# Reading a nanobody interface one variant at a time

The target is a GNAT family acetyltransferase from Tetrahymena thermophila.

Target sequence: MQLLKSNTIKIKTYYSHKLKTEMVAIYNPGNMEDEDILVIYDQVELLQNQVPCYHFYIVCKQDMNIAGHISLRTKTSYEEEYLWGNMGYTVNPKYQGRRYAYKASKLVIGFARKCKMNQIYMTVDPTNIASIKTILNLGGYYLETIEVPKDSSLYQVEQCDISCRYCVYI

Starting nanobody, numbered sequentially along the chain: QVQLQESGGGLVQAGGSLRLSCAASGTLFSRYLLGWYRQAPGKERELVAGITASENTIYADSVKSRFTISRDNAKNTVYLQMNSLKPEDTAVYYCAAIRIRPGLLEYWGQGTQVTVSS

Modelled complex:
């Protein structure tokens, strides 16, 4: 992956009642793969507070169908991104139980290193044992349990009052 | 709401070529994963080719180097150029548009028949 200066975008962040403009490099991840899956780059979008979020499809190589989705946010400094963490995934039920979340996460961590990231935060409902096992298998460790604000997007999507934060050094 | 219409199918001799087109209406096409799928009688629908919003492509192994997917966002159209056709390529071909956000949405065309004779 090569950093292209023409792909640099401006983002705006709010800081103590001031709008701050900063330059953020946008990388092209290309396609990634292991022996069982492809992780194909779809697009990058700017989330609330202008945080880049890269979106990828997970493709099963055996049948070449879309097996799921994985995303990478490059910052968690703001409330919504702090609640969501850096990396999140969904694996369609037909493809669950094949370690695709783990395999895709390892590939995306490789891309995250190219983005100059040193660690990946992940958040999970404490009852989601499968995802916690995936995080631990990635070398993640528990940081804290937080209350999820009822008016947050995380609450609206996950319908949970608490979330556990983990960190994976990369 | 996305509506998809395939065209360009038909009967062709083995070794020949066809170009499928799929026109979309009702929304911005540029943010969708676009794909061509096919289904032969008695078989499951399979992905033939896909192209992401950033124009990354994927192909089934059986069609690599023979088929090319492309998109023209200005015309809201996705294409499948099929060269060196084999009888095994005989199927109904479906256009699909997939979007991840705000939730996973899938839209499908009604299909176009491709028949390759020996």
């Amino acid at each position: 992956m090569q950093l292209l200066k023409s792909n640099t975008i401006k983002i705006k962040t709010y800081y103590s009642h001031k709008l701050k403009t900063e330059m953020v490099a946008i990388y092209n991840p290309g396609n990634m793969e292991d022996e069982d899956i492809l992780v194909i780059y779809d697009q990058v979008e700017l989330l609330q507070n202008q945080v880049p979020c890269y979106h990828f499809y997970i493709v099963c190589k055996q049948d070449m169908n879309i097996a799921g989705h994985i995303s990478l946010r490059t910052k968690t400094s703001y409330e919504e991104e702090y609640l969501w963490g850096n990396m999140g995934y969904t694996v369609n039920p037909k493809y669950q139980g094949r370690r695709y979340a783990y395999k895709a996460s390892k590939l995306v961590i490789g891309f995250a290193r190219k983005c100059k990231m040193n660690q990946i935060y992940m958040t999970v409902d404490p009852t989601n044992i499968a995802s916690i096992k995936t995080i631990l298998n990635l070398g993640g460790y528990y940081l804290e349990t937080i209350e999820v604000p009822k008016d947050s997007s995380l609450y609206q999507v996950e319908q949970c009052d608490i979330s556990c934060r983990y960190c994976v050094y990369i | 709401q996305v509506q998809l219409q395939e065209s360009g199918g038909g009967l062709v001799q083995a070794g020949g070529s066809l170009r499928l087109s799929c026109a979309a209406s009702g929304t911005l096409f540029s943010r969708y994963l676009l794909g061509w799928y096919r289904q032969a009688p008695g078989k499951e629908r399979e992905l033939v080719a896909g192209i992401t919003a950033s124009e990354n492509t994927i192909y089934a192994d059986s069609v690599k180097s023979r088929f090319t997917i492309s998109r023209d966002n200005a015309k809201n159209t996705v294409y499948l150029q099929m060269n060196s056709l084999k009888p095994e390529d005989t199927a109904v071909y479906y256009c699909a548009a997939i979007r991840i956000r705000p939730g996973l949405l899938e839209y499908w065309g009604q299909g176009t028949q491709v028949t390759v004779s020996s």

Every structure and binding outcome here comes from computation, and none has been measured.

## L33A

The binder's Leu33, in CDR1, rests against the target's Tyr57 and Ile66. Going by predicted binding, should we keep L33A or toss it?

Toss it; predicted binding worsens. The variant cannot be placed on the target with confidence. Alanine's methyl group is probably too short to reach the hydrophobic surface that leucine covers.

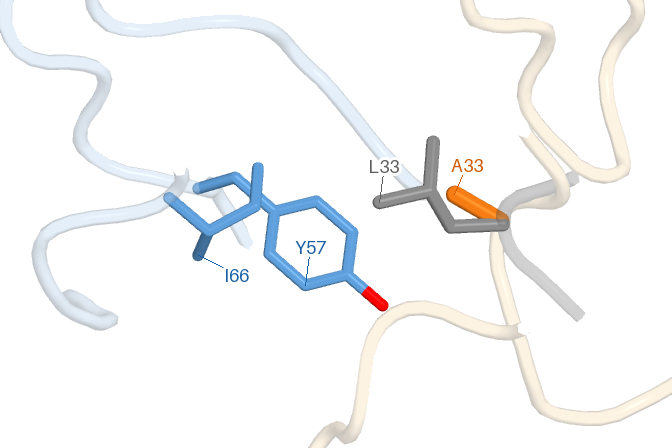
L33A is overlaid on the parent's pose near Tyr57 and Ile66, with the old side chain gray, the new one orange and target residues blue. Only one of the repeated predictions is pictured each time, with dashes for its possible hydrogen bonds; the discussion ignores those that don't recur across predictions.

## I58P

The binder's Ile58, in CDR2, packs against the target's Ile40. Does I58P compromise recognition of the target?

Yes, predicted recognition is badly compromised, and no reliable binding mode emerges. Proline offers less hydrophobic reach, restricts the backbone and lacks an amide hydrogen, so it may disturb the shape of CDR2 as well as the contact.

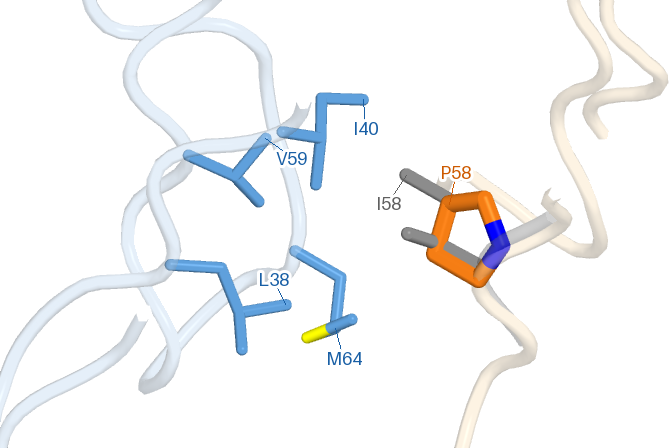
I58P is overlaid on the parent's pose beside the target's Leu38, Ile40, Val59 and Met64.

## I100N

In CDR3, the binder's Ile100 lies against the rings of the target's Tyr57 and His69. Had the binder carried I100N, would it hold the target more firmly?

No, it is predicted to hold less firmly, and its position on the target becomes uncertain. Asparagine is short and polar, and likely gives up the packing on those rings without reaching a compensating partner.

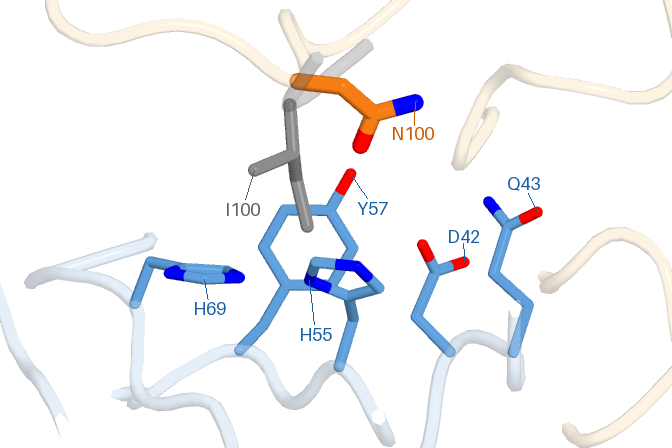
I100N is overlaid on the parent's pose among the target's Asp42, Gln43, His55, Tyr57 and His69.

## G103T

The binder's Gly103, also in CDR3, has no consistent contact with the target. Is G103T neutral for binding?

No, it is predicted to be beneficial, and it enters the parent sequence. Thr103 has no consistent partner in this variant either, so the contacts do not explain the gain. One possibility is that replacing flexible glycine with a branched residue steadies the loop.

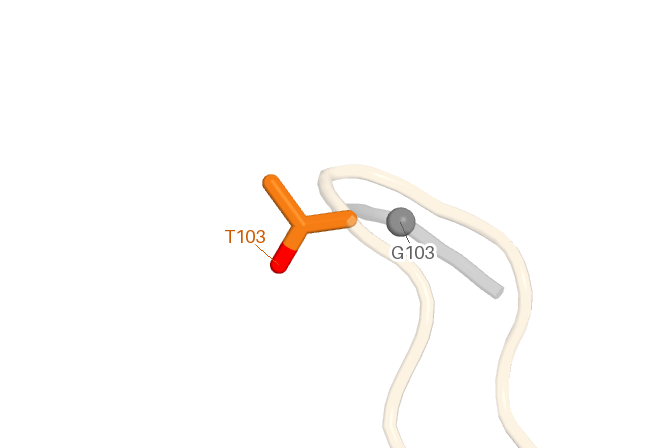
G103T is shown with no target residue near enough to draw.

## L33Y and I100E

The binder's Leu33 and Ile100 both touch the target's Tyr57, with Ile66 and His69 as their respective second partners. How does combining L33Y and I100E alter the interaction?

The predicted interaction is greatly diminished, leaving no trustworthy pose. Tyrosine may be too bulky for leucine's place, and glutamate brings negative charge toward the target's acidic Asp42 and Glu45. Since both change together, neither can be singled out.

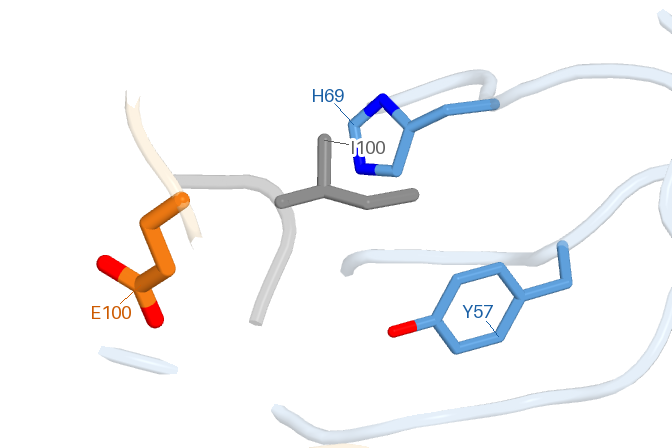
I100E is overlaid on the parent's pose next to the target's Tyr57 and His69.

## I58L

I58L moves the branch point of the binder side chain that packs on the target's Ile40. Keep or toss?

Either; predicted binding is essentially unaffected, and the parent sequence retains isoleucine. Leu58 still meets Ile40 and also reaches the target's Met64. Set beside the proline result, this suggests that the site accepts an aliphatic side chain of this size with either branching.

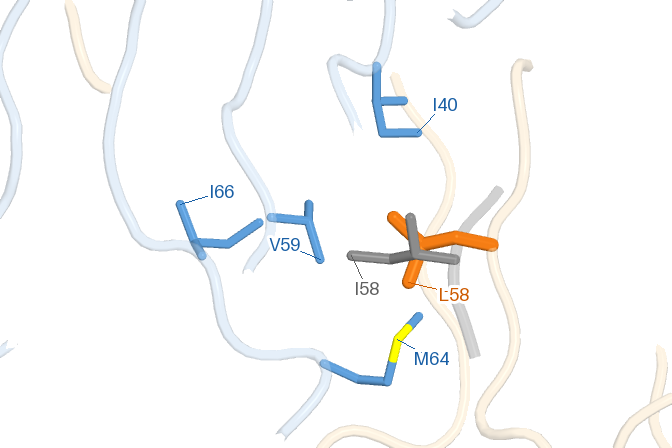
I58L is shown with the target's Ile40, Val59, Met64 and Ile66.

## R31V and Y59F

The binder's Arg31, in CDR1, hydrogen-bonds to the target's Gln43 through both backbone and side chain. Its Tyr59, in CDR2, only grazes the target's Met64. Do R31V and Y59F together compromise recognition?

No, predicted recognition is about the same, and neither is carried forward. Val31 just brushes Gln43, Phe59 stays marginal, and the binder's Arg101 gains a hydrogen bond to the target's His55. The Arg31 bonds may be dispensable, though their loss could be masked by the other changes.

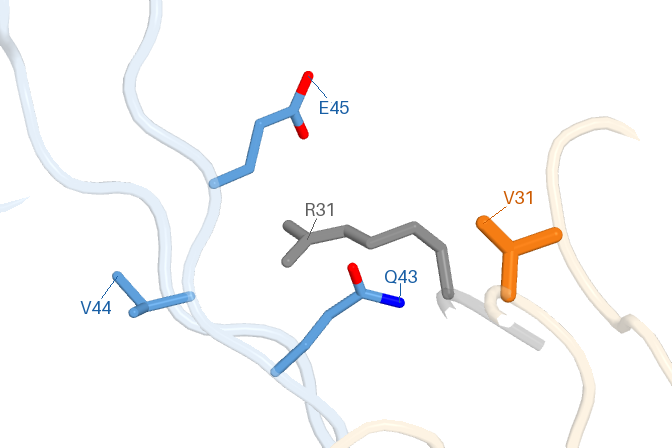
R31V is shown beside the target's Gln43, Val44 and Glu45.

## A53N

The binder's Ala53, in CDR2, makes a backbone hydrogen bond to the target's Asp42 and nestles against Gln43. Would A53N give a firmer hold?

No, the predicted hold is weaker. The backbone bond survives, but the packing on Gln43 disappears. A methyl group seems to suit this close approach better than a larger amide that finds no new partner.

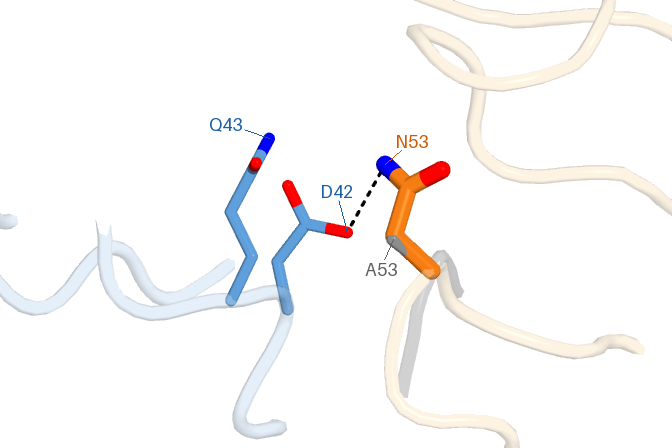
A53N is shown with the target's Asp42 and Gln43.

## N56L

The side chain of the binder's Asn56, in CDR2, hydrogen-bonds to the backbone of the target's Tyr41. Is N56L a neutral change?

No, it is predicted to be highly detrimental, and the binder no longer docks convincingly. Leucine resembles asparagine in size but cannot make that bond. This probably leaves a polar group on the target's strand without a partner.

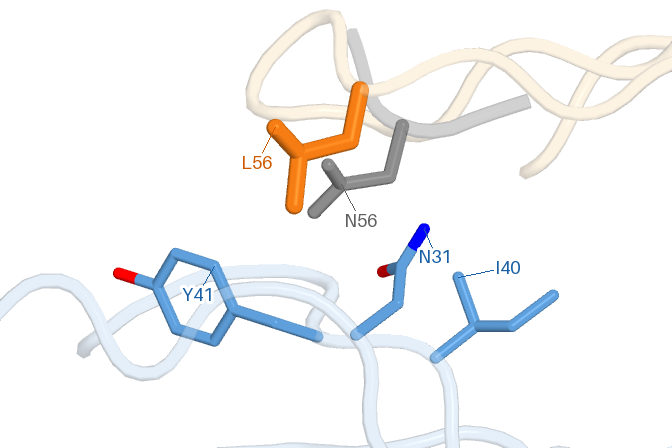
N56L is shown near the target's Asn31, Ile40 and Tyr41.

## L33V

L33V shortens the binder residue that lies on the target's Tyr57 and Ile66 while keeping it hydrophobic. What does that do to the interaction?

The predicted interaction is sharply diminished, with no dependable pose. Valine, like alanine, lacks leucine's reach, and its branching next to the backbone may fit poorly. Hydrophobicity alone appears insufficient here.

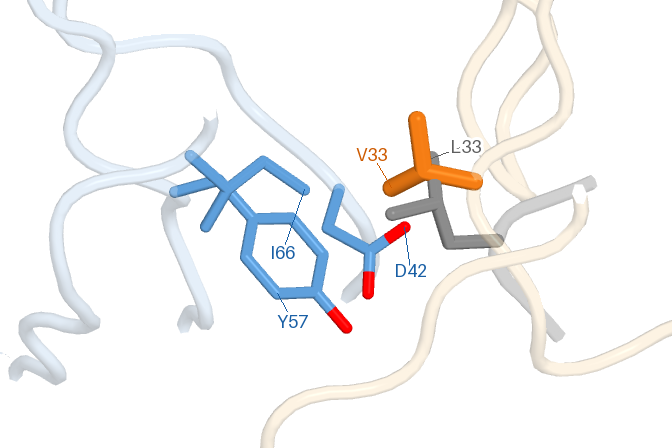
L33V is shown with the target's Asp42, Tyr57 and Ile66.

## I100R and P102R

In CDR3, the binder's Ile100 packs on the target's Tyr57 and His69, while its Pro102 has no lasting contact. Should we keep or toss the pair I100R and P102R?

Keep; predicted binding improves, and both join the parent sequence. Arg100 still packs on Tyr57, bonds to it through the backbone, and hydrogen-bonds to the target's Asn92. Arg102 forms a salt bridge with the target's Glu158, and the binder's Arg101 gains bonds to the target's Asp42 and His55.

Unlike asparagine, arginine offers a long stem for packing, and unlike glutamate, its charge complements this acidic neighborhood. That may explain the gain, but credit cannot be divided between the two substitutions.

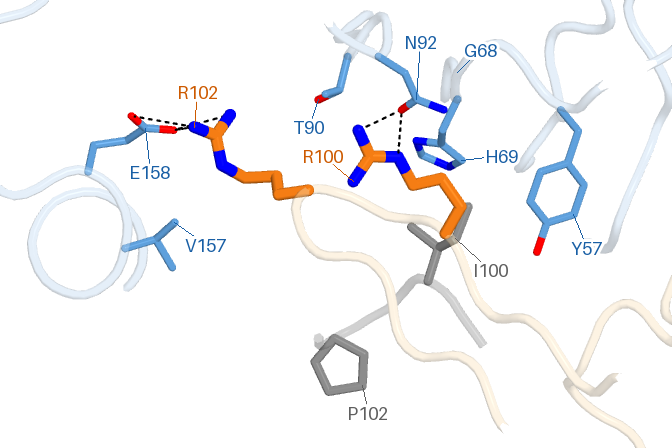
I100R and P102R are shown with the target's Tyr57, Gly68, His69, Thr90, Asn92, Val157 and Glu158.

## S54A

The binder's Ser54, in CDR2, packs on the target's Tyr41 and shares a backbone-to-backbone hydrogen bond with Asp42. Its hydroxyl also bonds to the backbone of both. Does S54A compromise recognition?

No, predicted recognition is about unchanged, and the parent sequence keeps serine. Ala54 loses the hydroxyl bonds but preserves the packing and backbone pairing, which suggests that these matter more.

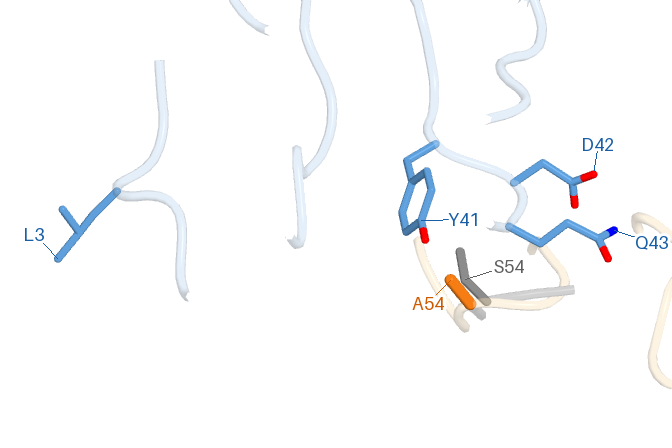
S54A is shown with the target's Leu3, Tyr41, Asp42 and Gln43.

## R101G

The binder's Arg101, in CDR3, forms a salt bridge with the target's Asp42, hydrogen-bonds to His55, and packs on His55 and His69. With R101G, would the binder hold on more firmly?

Yes, it is predicted to hold more firmly, and R101G passes into the parent sequence. The backbone of Gly101 bonds to the target's His69, while the binder's Arg100 takes over the contacts with Asp42 and His55. Arg100 releases Asn92, and the binder also loses the Arg31 backbone bond to Gln43 and the Ser54 bond to Tyr41.

Glycine may relieve crowding in a run of arginines and let the loop settle. A well-connected side chain can be expendable when a neighbor can do its job.

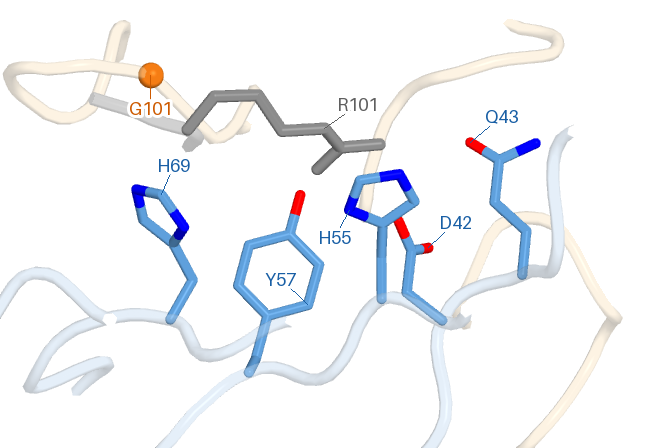
R101G is shown among the target's Asp42, Gln43, His55, Tyr57 and His69.

## L104T

The binder's Leu104, in CDR3, sits against the target's Ile66. Is L104T neutral as far as binding goes?

No, it is predicted to be beneficial, and the parent sequence adopts it. Thr104 only skims the target's Asn92, but contacts shift around it. The binder's Arg99 gains a backbone bond to the target's Tyr57, and Arg31 recovers its backbone bond to Gln43. Arg100 now packs on Gln43, giving up its salt bridge to Asp42 and its hydrogen bonds to His55 and Tyr57.

The benefit probably comes from a reseated CDR3, since threonine itself contributes so little contact.

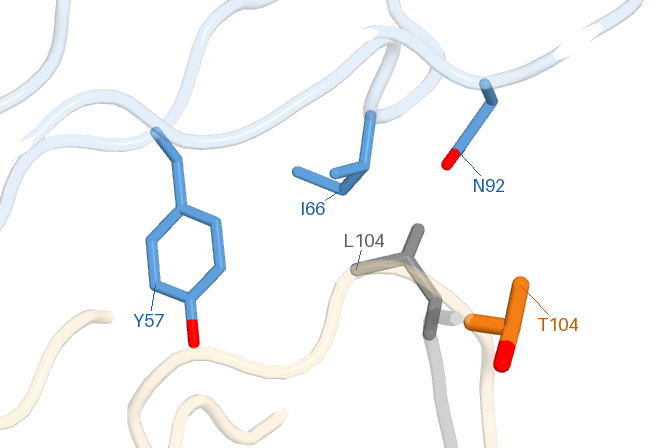
L104T is shown with the target's Tyr57, Ile66 and Asn92.

## S54I

The binder's Ser54 lies on the target's Tyr41 and bonds to the Asp42 backbone through both its own backbone and its hydroxyl. How does S54I alter the interaction?

The predicted interaction is diminished, so serine stays. Ile54 keeps the backbone pairing and packs more widely, on the target's Tyr41, Asp42 and Gln43. Because alanine is tolerated, the missing hydroxyl is an unlikely culprit. Branched bulk more plausibly strains the fit against the strand.

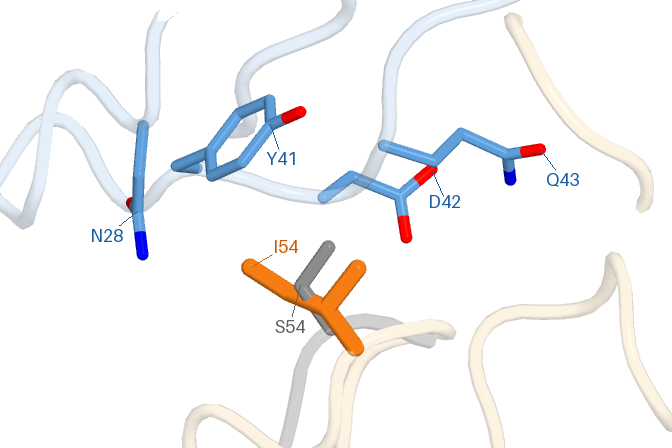
S54I is shown with the target's Asn28, Tyr41, Asp42 and Gln43.

## What this target wants

The best design carries I100R, R101G, P102R, G103T and L104T, all in CDR3. It has a confidently modelled interface and far better predicted binding than the starting nanobody.

Final sequence: QVQLQESGGGLVQAGGSLRLSCAASGTLFSRYLLGWYRQAPGKERELVAGITASENTIYADSVKSRFTISRDNAKNTVYLQMNSLKPEDTAVYYCAAIRRGRTTLEYWGQGTQVTVSS

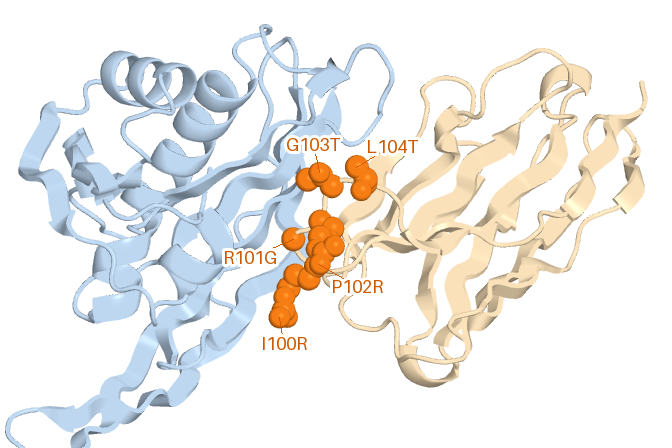
The final complex shows the target in pale blue, the binder in pale orange and the side chains that differ from the start as orange spheres.

The predictions favor a CDR2 that lies closely along the target's strand from Ile40 to Gln43. The binder's Thr52 and Asn56 hydrogen-bond to the Tyr41 backbone, while small residues, alanine at 53 and serine or alanine at 54, bond to Asp42 through their backbones.

They also favor well-fitted aliphatic side chains nearby: leucine at binder position 33 against the target's Tyr57 and Ile66, and isoleucine or leucine at 58 against Ile40. The framework's Leu47, never varied, covers the target's Met64.

In CDR3, the favored arrangement has a long, positive side chain at 100, glycine at 101 and threonines at 103 and 104. In the final model, Arg100 forms a salt bridge with the target's Glu45 and contacts Gln43 and His55, and the backbone of Arg99 bonds to Tyr57. Thr103 now packs on the target's Gly68 and His69 and hydrogen-bonds to Asn92. Arg102 is not among the main final contacts, so its own value is uncertain.

The predictions argue against shortening the binder's Leu33, adding bulk at 53 or 54, exchanging the amide at 56 for a hydrocarbon, and placing proline at 58 or asparagine at 100. Tyrosine at 33 and glutamate at 100 are disfavored together, though neither is tested alone.